# Tuning a minibinder against a core-binding domain

A tyrosine sits on one of the target's helices, with an isoleucine and a methionine nearby and lysines and asparagines around them. This mix of greasy and polar surface belongs to a core-binding (CB) domain-containing protein from Oscillospiraceae, and the sequence here may be just one domain of it. Its designed partner is a 68-residue minibinder. All structures and binding outcomes below are computed predictions, and none comes from an experiment.

Target sequence: MEELFKEWLANHTTLSANSVYKYSRAIVSISNDMISEKVLSASLYTITSSGDLTPLIKEIYSNASFMQKDKRGNKMYSNALNHYYDFLKER

Starting binder: DPQDAGLSPAQRRARRRDIQRRENYAGNAFKLFILLEMLGESSSGANRRYLRRKIRETIESMESLAAQ

A model of the two together, with the target as the first chain:
């Protein structure tokens, strides 16, 4: 899913190549952190439906450690989640 | 980046700042939407206080971005 997501970002947004890379890798970072904290059981890249993604985002947003990380990162992680949601919705 | 063609270094910096501001605003708007939905679903007093705090923080961030 990561490569498909990167291709979709490059073709459907005005994001630079660096931003495309950063957002695609941010999904990995979120996944690893949330698996480590037992919020998720697998990478978000295993999710193929926006309807299945939404309840997972709610679990992630219930995690105070994630919310602090997102705040420190100027919402980079929330931007990545928003883009991944749009990707799944539009694919 | 074809959108950078013909831009001065100063113009490129300004364009990148504008794109980043719009991305940050969109990320906050997405977060706000999800948090509001979570608040509407929650019956726990402690969870509602947490969500209200995060909603307030998100709105403050959006107001700061809009003022730039």
């Amino acid at each position: 899913m990561e490569e498909l997501f990167k291709e979709w970002l490059a073709n459907h947004t005005t994001l630079s190549a660096n931003s495309v890379y950063k957002y695609s890798r941010a999904i990995v970072s979120i996944s690893n952190d949330m698996i480590s904290e037992k919020v998720l059981s697998a990478s978000l890249y295993t999710i193929t439906s926006s309807g299945d993604l939404t309840p997972l985002i709610k679990e992630i947003y219930s995690n105070a450690s994630f919310m602090q990380k997102d705040k420190r990162g100027n919402k980079m992680y929330s931007n990545a989640l928003n883009h991944y949601y749009d990707f799944l919705k539009e694919r | 980046d074809p959108q950078d063609a013909g831009l001065s270094p100063a113009q490129r910096r300004a364009r990148r700042r504008d794109i980043q501001r719009r991305e940050n605003y969109a990320g906050n708007a997405f977060k706000l939407f999800i948090l509001l939905e979570m608040l509407g679903e929650s019956s726990s007093g402690a969870n509602r206080r947490y969500l209200r705090r995060k909603i307030r923080e998100t709105i403050e961030s959006m107001e700061s971005l809009a003022a730039q």

Each mutant is made from the best design so far and compared with it. Substitutions always refer to the binder.

## G27T

What happens when a glycine in the binder's first helix becomes threonine?

Result: G27T is predicted to bind far worse. The backbone of G27 hydrogen-bonds to target N79, so the helix runs close to the target here. Threonine's branched side chain may be hard to fit into that gap, though the mutant cannot be placed reliably enough to tell.

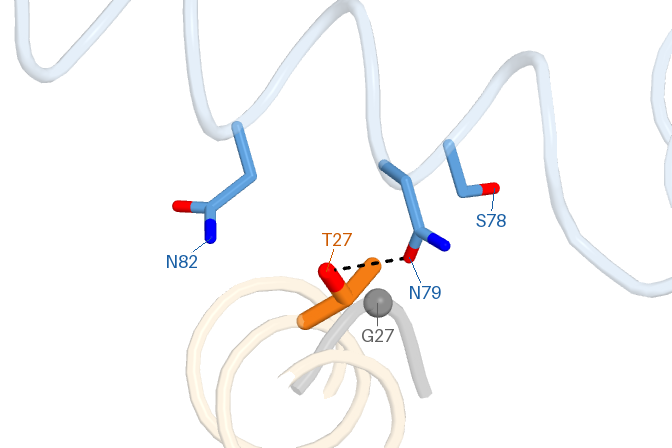
G27T beside target S78, N79 and N82, with the old side chain in gray, the new one in orange and target residues in blue. The close-ups each come from a single predicted structure, whose polar contacts are dashed; a bond that most other predictions lack is treated as absent in the text.

## N28Y

How does tyrosine compare with asparagine at the next position?

Result: Predicted binding is much weaker with N28Y. The original asparagine rests against target K75 and hydrogen-bonds to it. The mutant has no dependable binding geometry, and a plausible reading is that a large ring cannot reproduce this short polar contact.

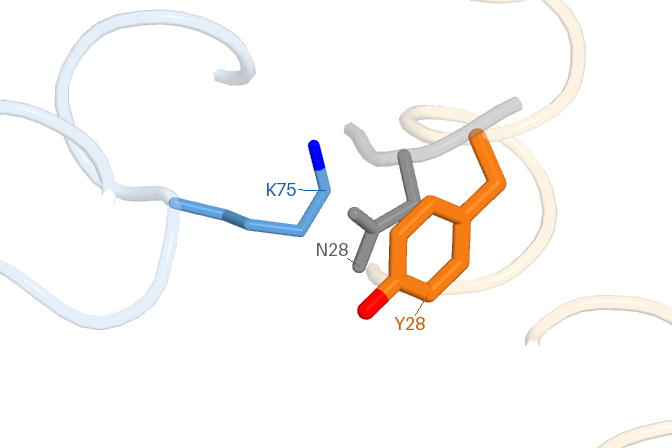
N28Y next to target K75.

## E23L

What does leucine do in place of a first-helix glutamate?

Result: E23L ranks far lower. Binder E23 lies against target L15 and hydrogen-bonds to target Y23 and H83, while its backbone bonds to target N79. Leucine offers hydrocarbon surface but no side-chain hydrogen bonds, which may be why the modelled complex becomes uncertain.

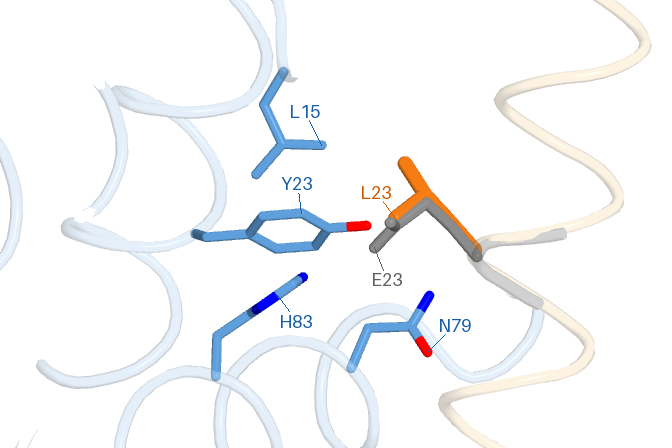
E23L laid onto the earlier design's pose, with target L15, Y23, N79 and H83.

## M38Y

Farther along the first helix, what comes of trading methionine for tyrosine?

Result: M38Y is predicted to diminish binding sharply. M38 nestles against target K58, Y61 and S62, whereas the mutant finds no convincing position on the target. A flexible methionine can probably follow this surface in a way that a rigid ring cannot.

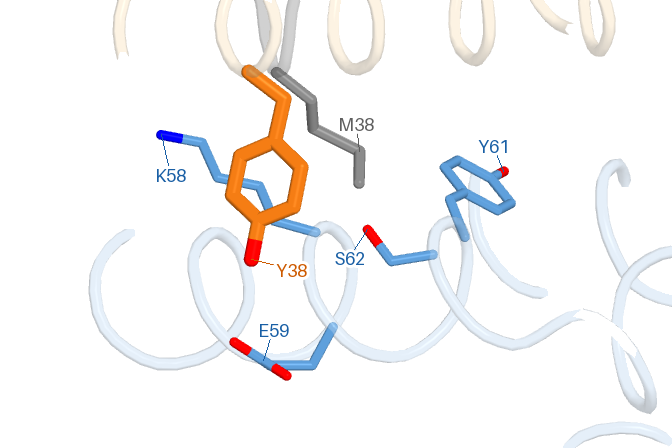
M38Y among target K58, E59, Y61 and S62.

## A26I

What if a first-helix alanine grows into isoleucine?

Result: A26I is predicted to be very harmful. A26 only grazes target N82, and the mutant's placement is too uncertain to inspect. Isoleucine may bring too much greasy bulk next to a polar amide.

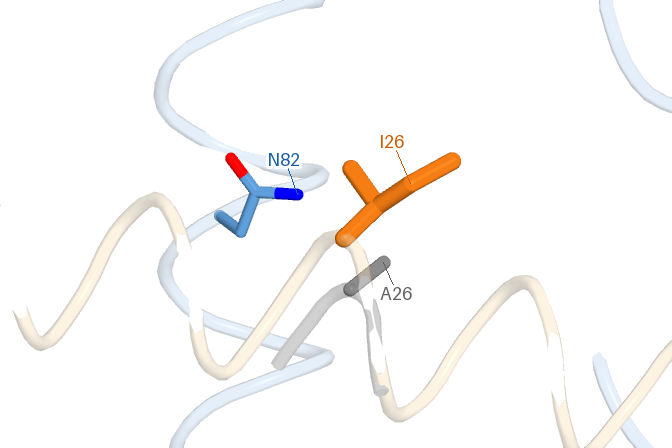
A26I near target N82.

## A26S

And what if the same alanine becomes serine?

Result: A26S is predicted to bind better. Serine brushes target N82 just as alanine does, so the contacts do not explain the gain. Taken with the isoleucine result, it suggests that a small, polar side chain suits this spot. A26S is carried forward.

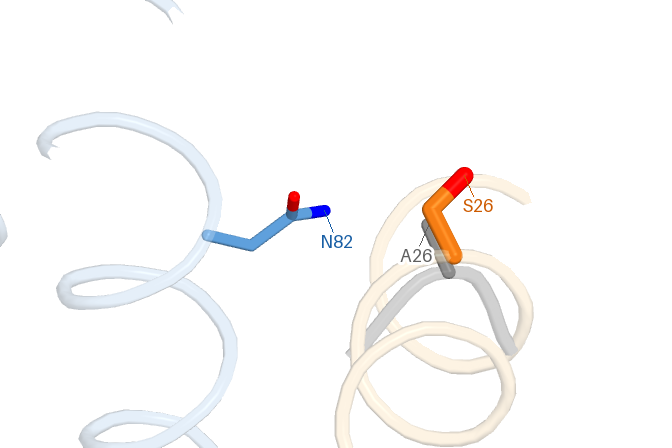
A26S near target N82.

## G27S

With S26 in place, how does serine fare at the neighboring glycine?

Result: G27S ranks far below the best design so far. As with threonine, no trustworthy complex emerges. In this sequence, even a small side chain may disturb the close approach that lets the G27 backbone reach target N79.

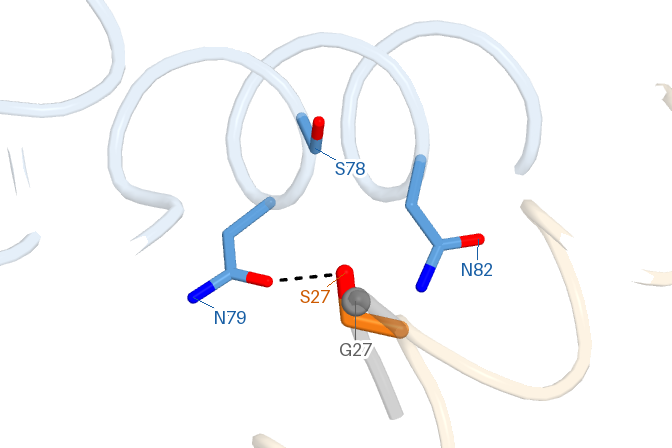
G27S with target S78, N79 and N82.

## K31M

What is the effect of replacing a first-helix lysine with uncharged methionine?

Result: K31M leaves predicted binding about the same. K31 lies along target Y61, M67 and K75 and forms a salt bridge with target D70, but its charge also sits near the like charge of K75. Methionine keeps the packing and drops both the attraction and the repulsion, which may cancel out.

Elsewhere, binder N24 gains a hydrogen bond to target N79 as binder G27 loses its own. Binder F30 and L35 lose touch with target L81 and M67, respectively. The mutant is not adopted.

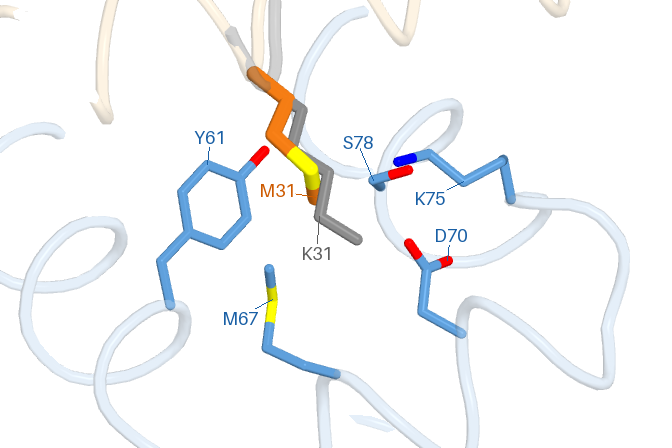
K31M surrounded by target Y61, M67, D70, K75 and S78.

## E23Y/E41M

What happens when two first-helix glutamates change together, to tyrosine and methionine?

Result: The pair is predicted to bind much worse. It removes the carboxylate that bonds to target Y23 and H83, along with the one that lets binder E41 form a salt bridge with target K58. The new contacts cannot be read with confidence, and either substitution or both could be responsible.

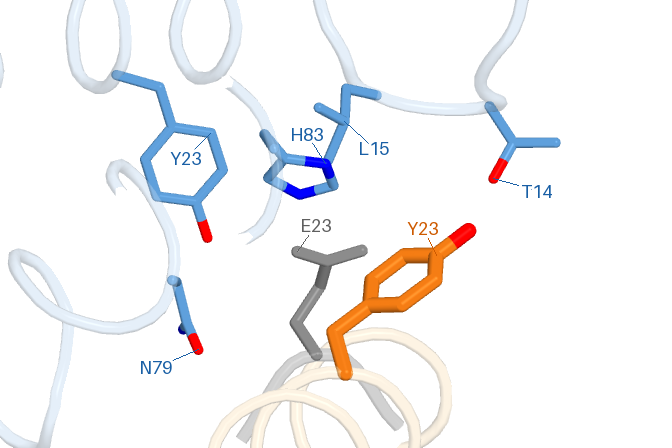
E23Y laid onto the earlier design's pose, with target T14, L15, Y23, N79 and H83.

## F33R

How does the design respond when a first-helix phenylalanine becomes arginine?

Result: F33R is predicted to boost binding. F33 has no consistent contact with the target, and arginine just reaches target Y85. A charged side chain may suit this peripheral position better than a hydrophobic ring, but so faint a contact explains little. The best design so far now carries A26S/F33R.

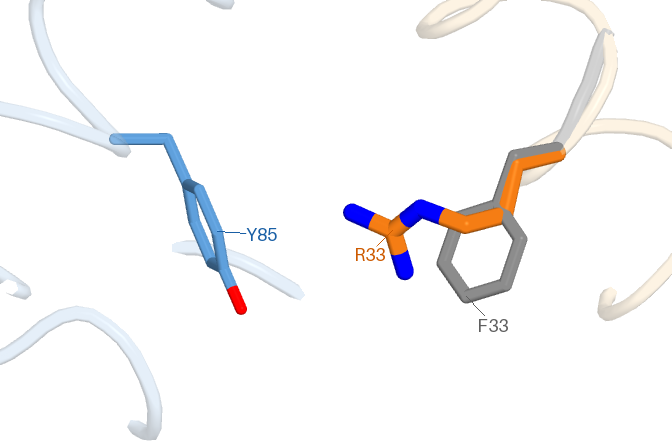
F33R beside target Y85.

## I19F

What does phenylalanine do in place of an isoleucine earlier in that helix?

Result: I19F ranks about level with the best design so far. The isoleucine makes no lasting target contact, while the new ring settles against target L15. Extra hydrophobic contact does not automatically improve a prediction, and I19 stays.

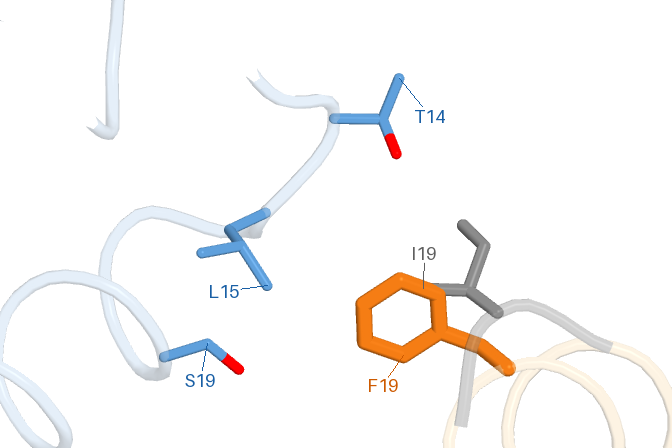
I19F with target T14, L15 and S19.

## Y50F

On the second helix, what follows from removing a tyrosine's hydroxyl?

Result: Predicted binding is weaker with Y50F. Y50 hydrogen-bonds to the backbone of target Y61 and leans on target S62. Phenylalanine only skims target Y61 and M67, and binder S61 also loses its hydrogen bond to target K75. The hydroxyl probably anchors the ring against the target.

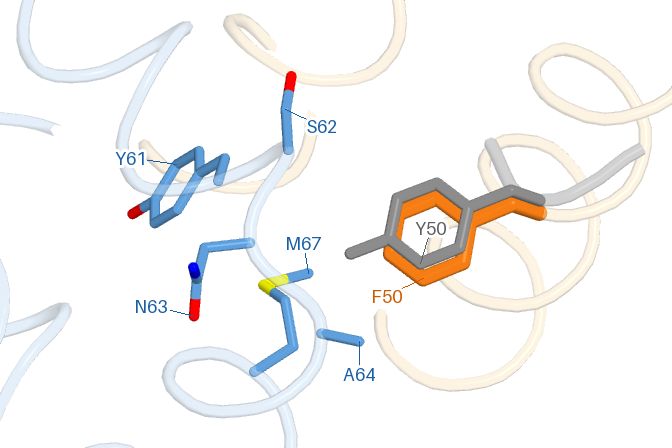
Y50F near target Y61, S62, N63, A64 and M67.

## K31M on the A26S/F33R design

How does methionine at position 31 fare now that R33 is present?

Result: K31M is again predicted to be harmless, with no clear benefit. It still touches target Y61, M67 and K75, and it again sheds both the D70 salt bridge and the like-charge pairing. Binder E23 gains a hydrogen bond to target N79, while binder G27, L35 and S61 lose their respective contacts with target N79, M67 and K75. The best design so far is unchanged.

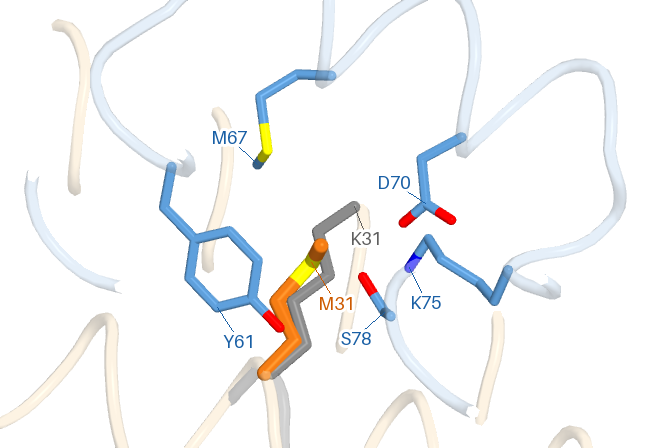
K31M with target Y61, M67, D70, K75 and S78.

## G27S/K31M

What happens when serine at 27 and methionine at 31 arrive together?

Result: G27S/K31M is predicted to bind better. S27 fits against target N79 and hydrogen-bonds to the backbones and side chains of target S78 and N79, where glycine offers only its backbone bond to N79. M31 keeps lysine's contact with target Y61 and M67 but no longer engages D70 or K75. Binder N24 gains a hydrogen bond to target N74, while binder F30, I34 and L35 give up contact with target L81, I57 and M67, respectively.

Tried separately, G27S ranks far lower and K31M makes little difference, so the effect of a substitution depends on its neighbors. Perhaps releasing the lysine's salt bridge lets the helix settle where serine's hydroxyl has room and partners. However, the lone G27S mutant also lacks R33, so methionine may not be the whole explanation. Both substitutions are carried forward.

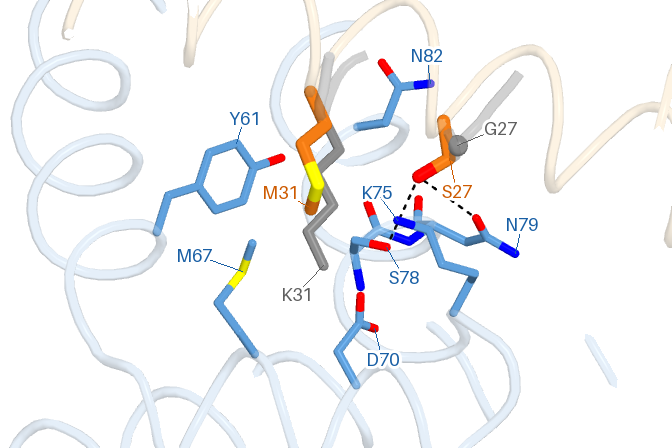
G27S/K31M with target Y61, M67, D70, K75, S78, N79 and N82.

## F30A

What comes of trimming a first-helix phenylalanine to alanine?

Result: F30A is predicted to diminish binding. The ring spans target I57, N82 and Y85, whereas alanine makes only glancing contact with N82. Binder I34 picks up target I57 and binder Y50 picks up target A64, but these apparently cannot replace the broad aromatic surface.

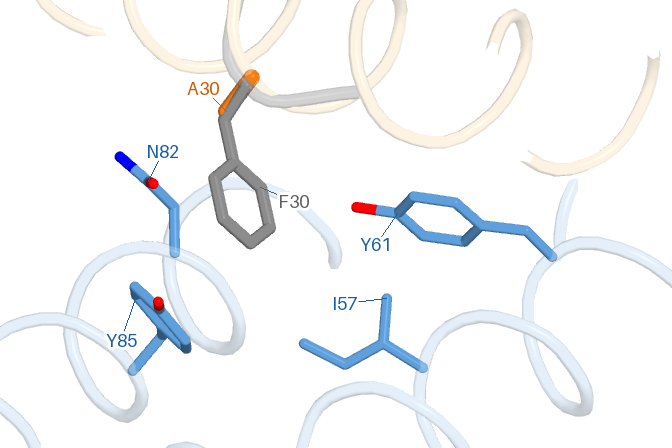
F30A facing target I57, Y61, N82 and Y85.

## E23Q

How does glutamine, similar in shape but neutral, compare with glutamate at 23?

Result: E23Q ranks lower. Glutamine keeps the hydrogen bond to target H83 but loses the bond to target Y23 and the contact with target L15. Every replacement tried here is consistent with a preference for the carboxylate, a good acceptor for hydrogen bonds from tyrosine and histidine.

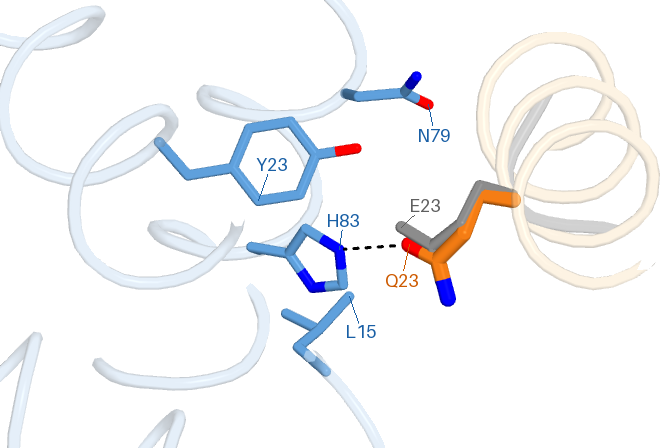
E23Q with target L15, Y23, N79 and H83.

## M38F/Y50E

What does one change on each helix do, with phenylalanine at 38 and glutamate at 50?

Result: Predicted binding is far weaker for M38F/Y50E. F38 retains methionine's contact with target K58 but not with Y61 or S62. E50 has no stable target contact, so tyrosine's hold on those same two residues goes too.

The losses spread: binder E23 leaves target L15, binder L35 leaves target Y61, and binder S27 loses a hydrogen bond to target S78. Loosening around Y61 may shift the whole binder, though neither substitution can be singled out.

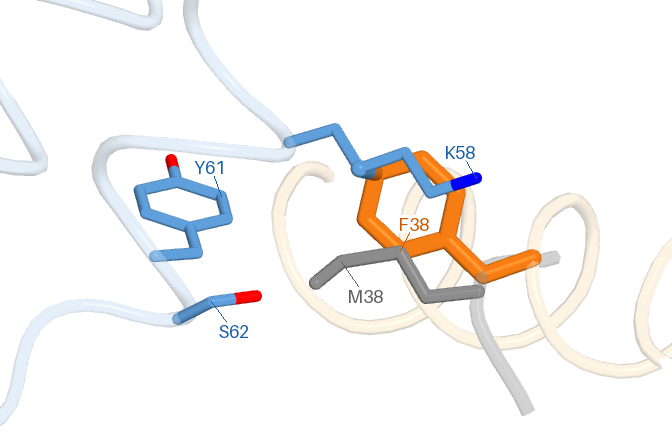
M38F beside target K58, Y61 and S62.

## Q20Y

What if a first-helix glutamine becomes tyrosine?

Result: Q20Y is predicted to be harmful. Glutamine lightly contacts target N74 and N79, while tyrosine instead brushes target S19. Binder N24 loses its hydrogen bond to target N74, and binder S27 loses its bond to the backbone of target S78. The ring seems to unsettle the nearby polar network while adding little.

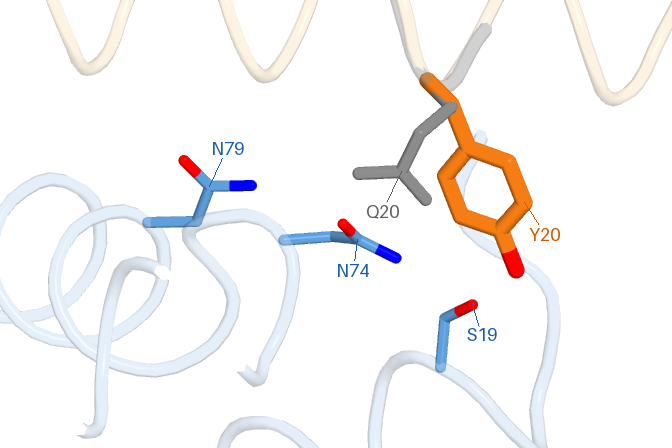
Q20Y with target S19, N74 and N79.

## The overall best: A26S/G27S/K31M/F33R

With these four substitutions, all in the first helix, the design ranks far higher than the starting binder, and its interface is predicted with confidence.

Final binder: DPQDAGLSPAQRRARRRDIQRRENYSSNAFMLRILLEMLGESSSGANRRYLRRKIRETIESMESLAAQ

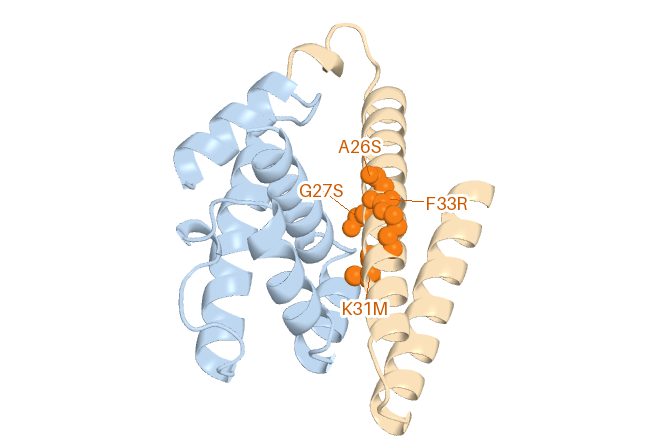
The whole final complex, with the target in pale blue, the binder in pale orange and the side chains that differ from the start as orange spheres.

## What this target wants from a binder

The predictions favor a long helix that matches a polar stretch of the target and then a hydrophobic one. In the polar stretch, they favor glutamate at binder position 23, bonding to target Y23 and H83, and small residues at 26 and 27. Serine does best of those tried at both, but its benefit at 27 appears only in a design that also has M31 and R33. Binder N24 and N28 extend the hydrogen bonding to target N74, K75 and N79.

In the hydrophobic stretch, the favored design sets the F30 ring against target I57 and Y85 and gathers M31, I34, L35 and M38 around target Y61. Binder Y50 reaches the backbone of that same tyrosine with its hydroxyl. At the edges, binder E37 and E41 pair with target K58, and arginine is preferred to phenylalanine at binder position 33.

The predictions disfavor branched side chains at binder positions 26 and 27, tyrosine at 20, 28 or 38, and any loss of the E23 carboxylate, the F30 ring or the Y50 hydroxyl. They also favor judging positions 27 and 31, about a helical turn apart, as a pair.